The target is a resolvase/invertase-type recombinase catalytic domain-containing protein from an unclassified Rhizobium.

Target sequence: MQHRSEDRYIELTTRLRSVEAFCQFLSEGGTVRIAENDGAAFEDVTRVILSRQKREAEGLRKMRRNLFPESPDDDFPPSH

Starting minibinder: MVIIKKEIDPSEESATLTLKLTDDKGRTITAELSGPSAEEVEKFSDKLIEILIDRARAKGIIGNEPIKMEEVKKQ

Co-folded model of the target and the binder:
């Protein structure tokens, strides 16, 4: 397996940016709705999903800082 | 086997990406992602797939069956 720290940094940053982009999308008016069986009414779960995604982003930022402390990024500000 | 059908419905005002999960017993769960354009909602298709699978598993609608993706042809 490759042991280059650049590859791990890039993977974490890519995941972080993907999660951040989804948070932005939902914050700007995107919505998620779920119907949990045939014929059920849709439930808007946007706030729940956004909250989970914000925590995911924060976790990824902490992990990247912990693993690569010499390369702090000028990334997006933390989501709430 | 579990099948997820994917459909995008682009309208003039907004677009909706719909994923419908059906298990081998006919149970379904559907997730919709709405946004300003088909391009934007397609960008997050994998996120909606993850959300759908996690919700279905948490509700006990599916277990650990293999999952196949099917795409409904867009117009």
């Amino acid at each position: 397996m490759q042991h280059r720290s650049e590859d791990r940094y890039i993977e974490l940053t890519t995941r972080l940016r993907s999660v951040e982009a989804f948070c932005q999308f939902l914050s700007e008016g995107g919505t998620v709705r779920i119907a949990e069986n045939d014929g059920a009414a849709f439930e808007d779960v946007t706030r729940v999903i956004l909250s989970r995604q914000k925590r995911e982003a924060e976790g990824l930022r902490k992990m990247r800082r912990n693993l690569f402390p010499e390369s702090p990024d000028d990334d997006f500000p933390p989501s709430h | 086997m579990v099948i997820i059908k994917k459909e995008i419905d682009p309208s003039e005002e907004s677009a909706t990406l719909t994923l419908k999960l059906t298990d081998d017993k006919g149970r379904t769960i559907t997730a919709e992602l709405s946004g300003p354009s088909a391009e934007e909602v397609e960008k997050f298709s994998d996120k909606l797939i993850e959300i759908l699978i996690d919700r279905a598993r948490a509700k006990g609608i599916i277990g650990n069956e293999p999952i196949k993706m099917e795409e409904v042809k867009k117009q």

All structures and binding effects here are computed estimates, which experiments would have to confirm.

## Variant 1

The binder receives E32D, L33R and D54G. Its E32 forms a salt bridge with target R33, its L33 rests against target F22 and F25, and its D54 has no stable contact. If these mutations are made, the binder is predicted to bind far worse, so the starting design remains the incumbent.

Aspartate keeps the salt bridge, but arginine loses target F22, and binder S34 loses its backbone hydrogen bond to target T31. A charge on this aromatic patch may disturb the neighbouring strand pairing.

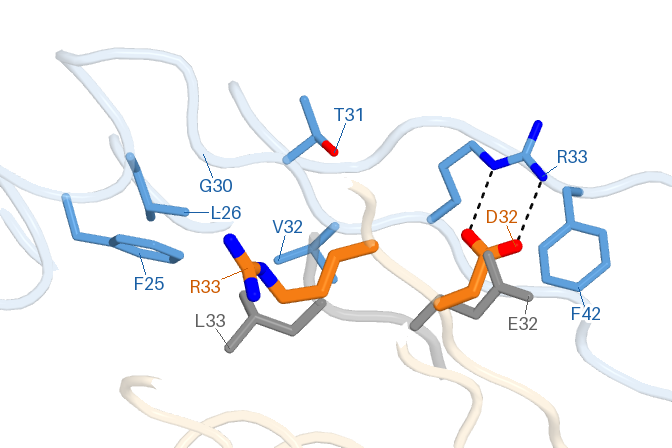
E32D and L33R (old side chains gray, new orange) beside target F25, T31, R33 and F42 (blue). Throughout, dashed lines are the polar contacts of just the one model drawn; only those that persist from model to model count as bonds in the text.

## Variant 2

P10I changes a non-contacting binder residue, E32T replaces the partner of target R33, and K47F replaces a helix lysine lying on target F22. In the predictions, the combination seems to enhance affinity, and it becomes the incumbent.

Binder F47 spreads across target R15, S18, V19, F22 and Q53, while binder E50 gains a salt bridge to target R15. Threonine gives up the salt bridge to target R33 but keeps the backbone bond. The ring's broad coverage probably helps, although no mutation is tested alone.

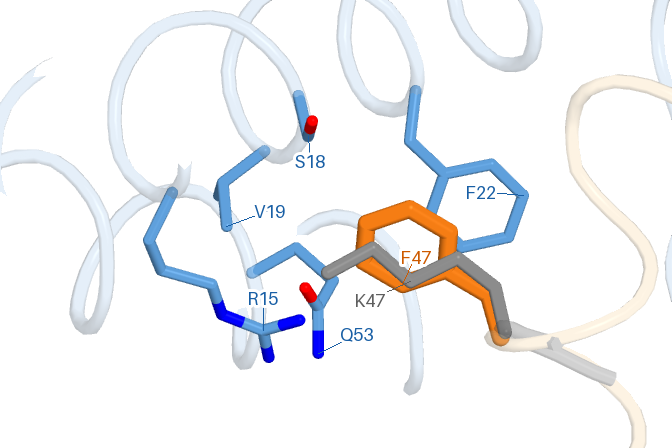
K47F with target R15, S18, V19, F22 and Q53.

## Variant 3

I29V trims a strand residue grazing target I34, A35 and E36, K59L replaces a lysine salt-bridged to target E36, and M69I changes a non-contacting position. Given these mutations, the binder is expected to bind no differently, so none is kept.

Leucine still touches target E36, and binder I51 and R55 gain packing. The salt bridge appears dispensable here.

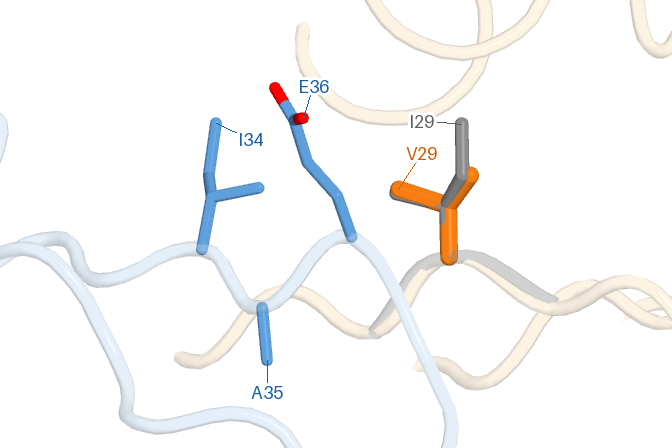
I29V beside target I34, A35 and E36.

## Variant 4

This variant combines L33M, F44M and E50F. Binder L33 and F44 share target F22 and F25, with F44 also reaching target A21, while binder E50 pairs with target R15. The variant is predicted to bind about as well, and the incumbent stays.

Binder M44 keeps the same partners, M33 trades target F22 for V32, and the salt bridge disappears. Flexible, nonpolar methionine seems an adequate cover for this patch.

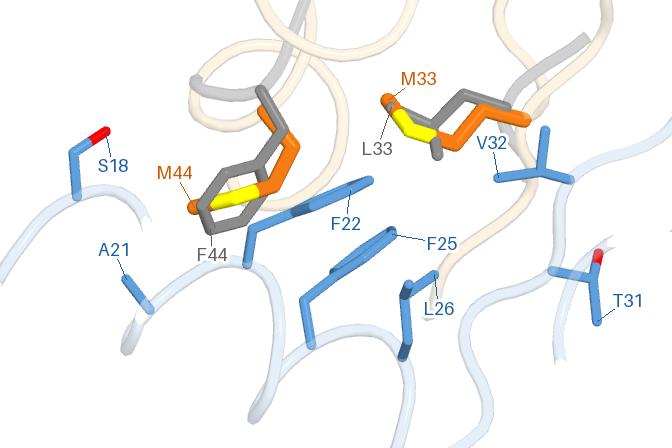
L33M and F44M with target A21, F22, F25 and V32.

## Variant 5

A31L enlarges a strand residue that skims target R33 and I34. Alongside it, F44M alters the contact with target A21, F22 and F25, and E50Y replaces the partner of target R15. If these mutations are made, the binder is expected to bind worse.

Binder L31 presses against target V32 and I34, M44 holds its contacts, and Y50 finds no partner. Since variant 4 tolerates M44 and an aromatic at 50, crowding by leucine is a plausible cause.

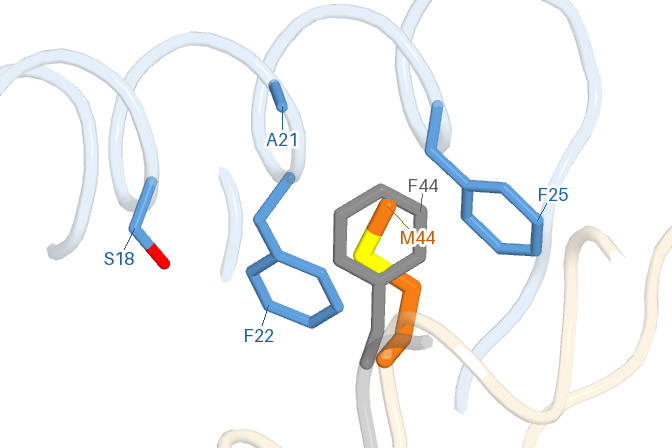
F44M with target S18, A21, F22 and F25.

## Variant 6

The mutations are I29R, E40Q and F47V. Binder I29 lies near target E36, E40 touches target F25, and F47 spans the target patch around V19 and F22. Together they seem to diminish predicted affinity.

Arginine gains a salt bridge to target E36 and glutamine retains target F25, but valine reaches only target F22. Binder K20 also loses its salt bridge to target D38. The losses probably outweigh the new charge pair.

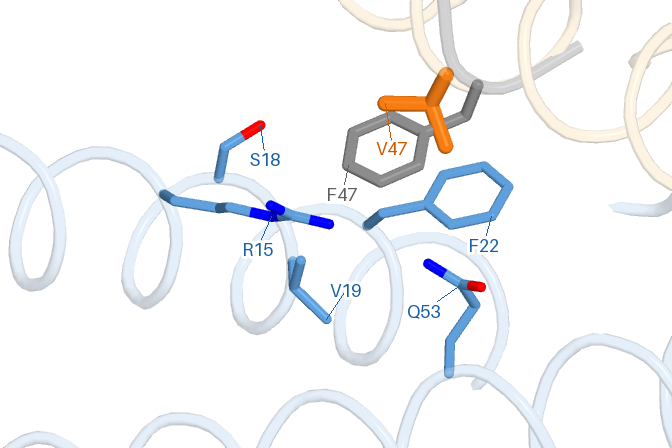
F47V with target R15, S18, V19, F22 and Q53.

## Variant 7

S34E changes the strand residue paired with target T31, V41A shortens one brushing target F25, and F44L replaces the ring on target A21, F22 and F25. With these mutations, the binder is predicted to bind worse.

Glutamate adds a salt bridge to target R33, but alanine makes no lasting contact and leucine misses target A21. Thinner packing against the target helix may be responsible.

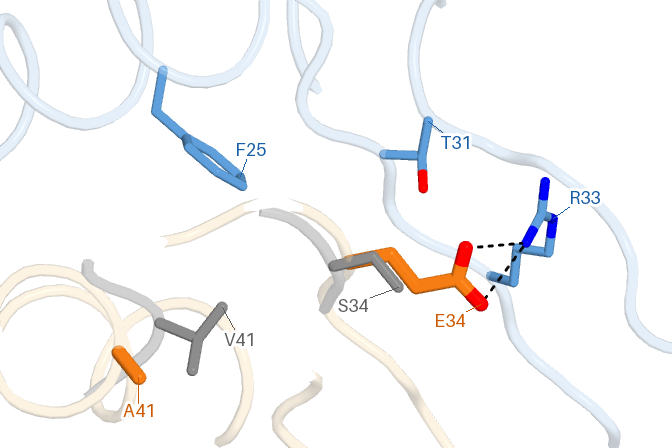
S34E and V41A near target F25, T31 and R33.

## Variant 8

G35R adds a side chain beside target F25, F44H changes the ring on target A21, F22 and F25, and R55I replaces a salt-bridge partner of target E36. The variant is computed to bind far worse.

Arginine reaches target F25, G30 and E28, histidine keeps the ring's partners, and isoleucine contacts target I34 instead of E36. Polar groups on the aromatic patch, the lost salt bridge or both could explain the drop.

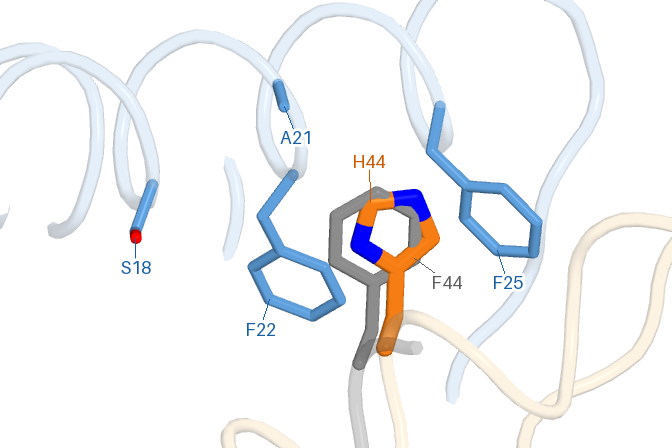
F44H with target S18, A21, F22 and F25.

## Variant 9

K25E and K74P alter non-contacting binder loops, while I29V shortens the residue skimming target I34, A35 and E36. If they are made, the binder is predicted to bind equally well, so they are left behind.

Valine only grazes the target and both loop residues stay unengaged, suggesting that little depends on these changes.

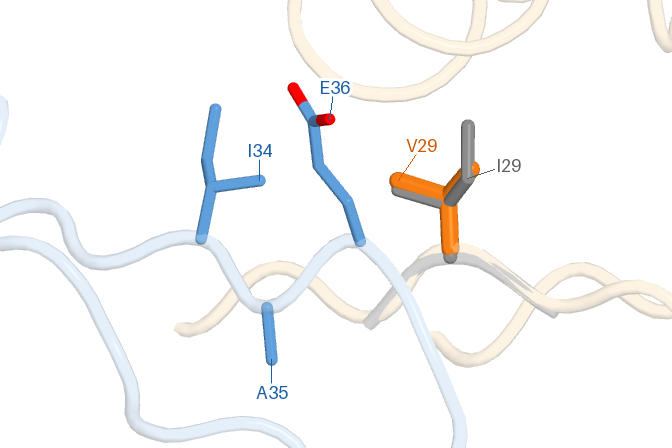
I29V near target I34, A35 and E36.

## Variant 10

L33R and F44L replace two binder residues covering target F22 and F25, and R55W replaces an arginine paired with target E36. The set seems to diminish predicted affinity sharply.

No reliable bound arrangement emerges, so contacts cannot explain the result. L33R is a suspect because variant 1 shares it.

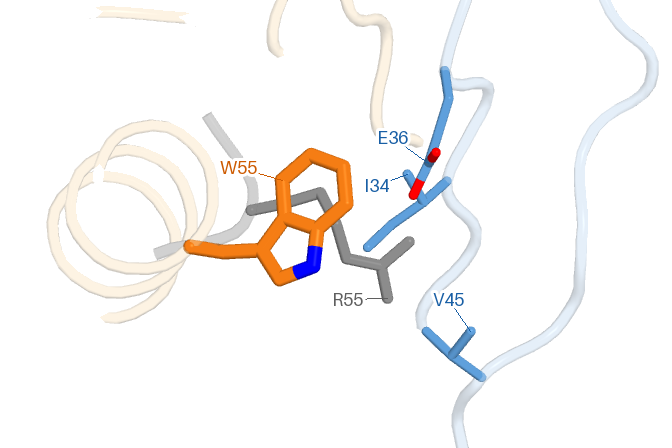
R55W, overlaid on the incumbent's pose, with target I34, E36 and V45.

## Variant 11

F47Y, E50R and I51W all sit on the binder helix. The phenylalanine covers the target patch around V19, the glutamate pairs with target R15, and the isoleucine touches target F22 and I49. Given these mutations, the binder is expected to bind worse.

Tyrosine hydrogen-bonds to target S18 and V19 but packs less widely, and the salt bridge goes. Tryptophan meets target I34, V45 and I49, while both it and binder L33 lose target F22. Its bulk may loosen the fit there.

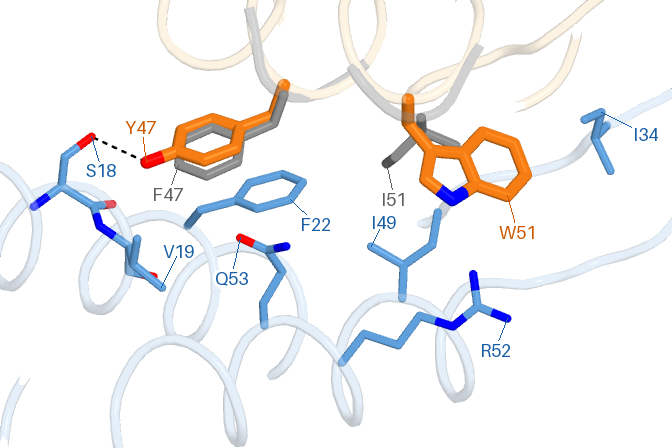
F47Y and I51W with target S18, V19, F22, I34 and I49.

## Variant 12

I29N changes a marginal contact near target E36, L33S replaces the leucine on target F22 and F25, and F47L replaces the ring stretching from target R15 to Q53. The variant binds worse in the predictions.

Asparagine touches target E36, serine bonds to the backbone of target T31, and leucine retains only target S18, V19 and F22. Reduced hydrophobic coverage is the likely cost.

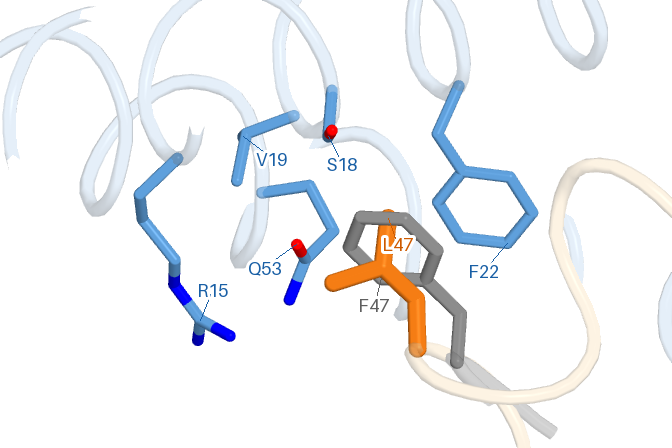
F47L with target R15, S18, V19, F22 and Q53.

## Variant 13

K20Y and K59R replace binder lysines paired with target D38 and E36 respectively, and F44Y modifies the ring on target A21, F22 and F25. If they are made, the binder is predicted to bind equally well, and the incumbent stands.

Binder Y20 loses its partner, Y44 preserves the packing, and R59 adds hydrogen bonds to target E36 and N37. These effects may be small or may cancel.

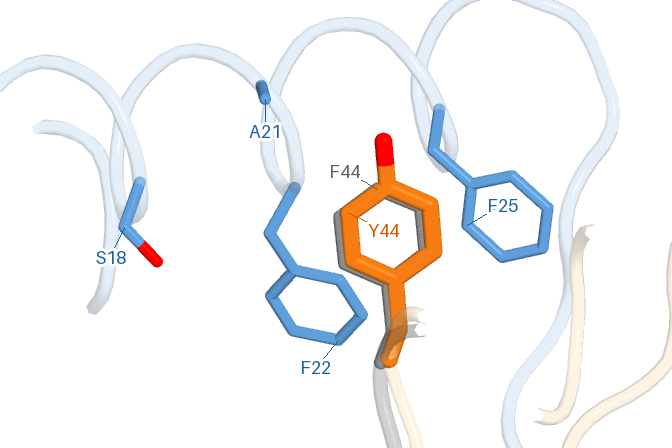
F44Y with target S18, A21, F22 and F25.

## Variant 14

T28Y replaces a strand threonine hydrogen-bonded to target D38, G35I adds bulk beside target F25, and F47N replaces the ring over target V19 and its neighbours. These mutations seem to diminish computed affinity greatly.

Tyrosine shifts to target N37, isoleucine meets target F25, and asparagine contacts only target S18 and F22. Binder K20 loses target D38 too, so two separate regions probably suffer.

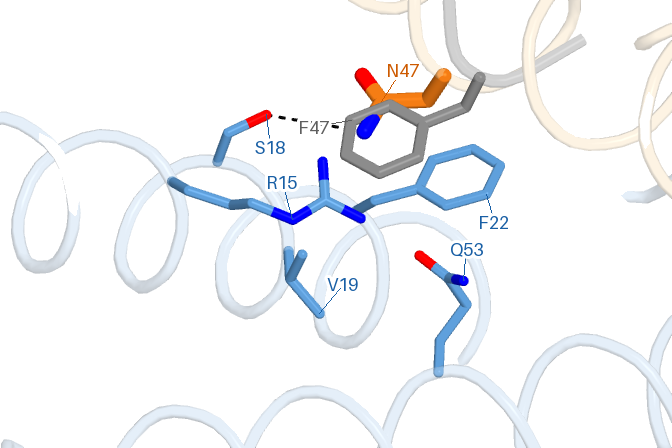
F47N with target R15, S18, V19, F22 and Q53.

## Variant 15

E7R and D23N change non-contacting binder strand residues, and S34T changes the one whose backbone pairs with target T31. Given these mutations, the binder is predicted to bind better, and all three enter the incumbent.

Threonine keeps the backbone bond, binder I29 settles against target I34 and E36, and binder R55 moves its packing to target I34. Beta-branched threonine may steady the strand, or the more positive net charge may help. The contacts do not distinguish these explanations.

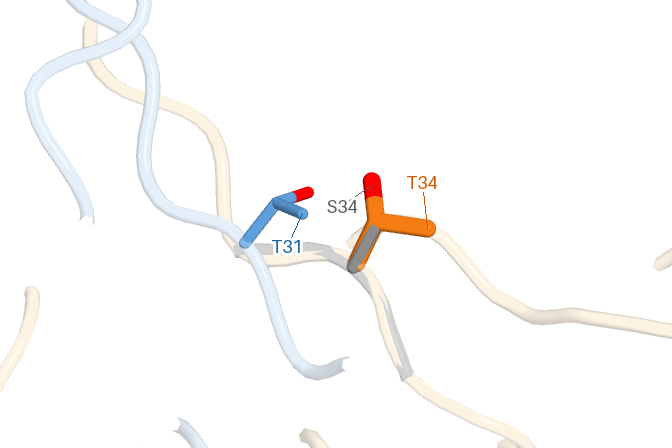
S34T beside target T31.

## Variant 16

E12K alters a non-contacting binder loop, I29V trims the residue now against target I34 and E36, and K59L replaces a lysine paired with target E36. The variant is predicted to bind about as well and is not adopted.

Valine makes only glancing contact, and leucine touches target E36 without a salt bridge. This edge again appears tolerant.

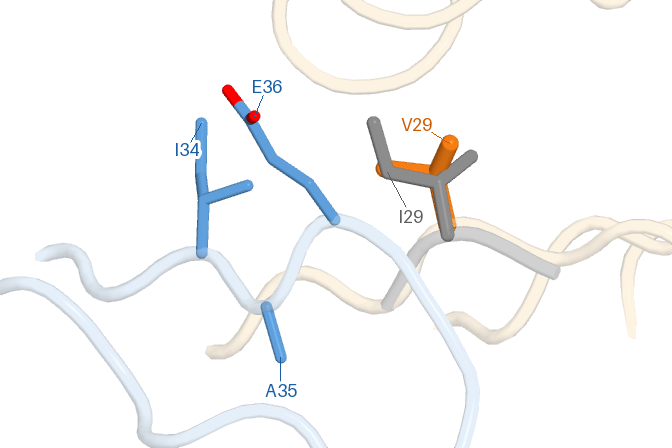
I29V with target I34, A35 and E36.

## Variant 17

A31S changes a residue skimming target R33 and I34, L33R replaces the leucine on target F22 and F25, and F47Y modifies the ring on target S18, V19, F22 and Q53. If they are made, the binder is expected to bind far worse.

Serine remains marginal, while tyrosine keeps only target S18 and F22. Arginine bonds to the backbone of target F25 and G30 but leaves F22, and binder T34 loses its bond to target T31. The resemblance to variant 1 points toward L33R.

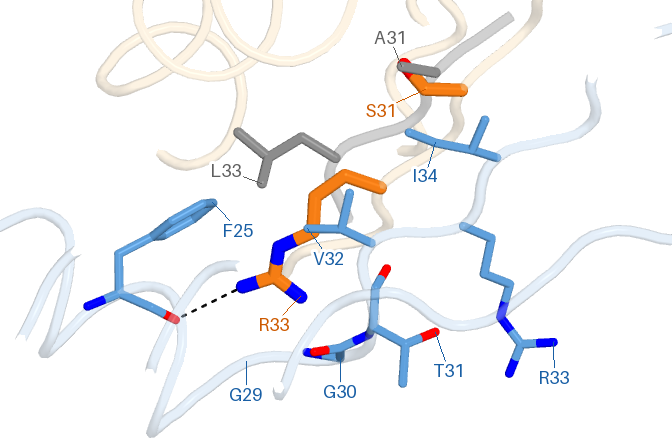
L33R and A31S with target F25, G30, T31, R33 and I34.

## What this target wants

The best predicted binder is variant 15, carrying P10I, E32T and K47F together with E7R, D23N and S34T.

Final sequence: MVIIKKRIDISEESATLTLKLTNDKGRTITATLTGPSAEEVEKFSDFLIEILIDRARAKGIIGNEPIKMEEVKKQ

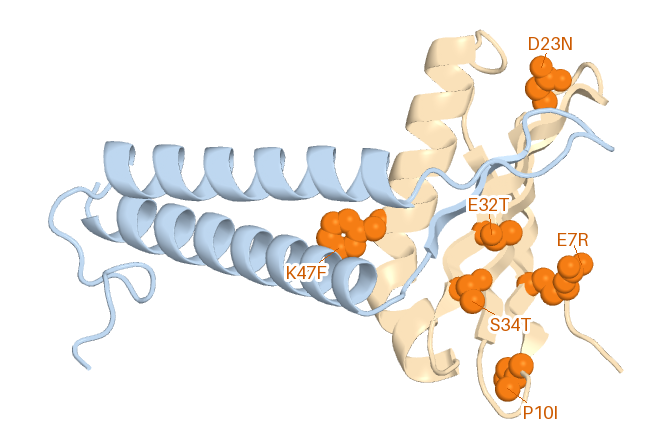
The final complex, with the target pale blue, the binder pale orange and side chains that differ from the start as orange spheres.

The predictions favor a binder strand whose positions 30, 32 and 34 pair backbone to backbone with target A35, R33 and T31. Threonine suits all three. Nearby, binder T28 holds target D38, and alanine at 31 and glycine at 35 are the safer choices.

They also favor nonpolar cover over target F22 and F25, supplied by binder L33, F44, F47 and I51. Methionine appears acceptable at 33 and 44, as does tyrosine at 44. Position 47 seems to want phenylalanine: every variant replacing it fares worse, although each carries other mutations.

At the rim, the salt bridges from binder K20, E50 and K59 each appear expendable. Binder R55, paired with target E36, is worth retaining, though its contribution is never isolated. The predictions argue most consistently against arginine at binder position 33, and more generally against trading hydrophobic coverage for extra hydrogen bonds or charge pairs.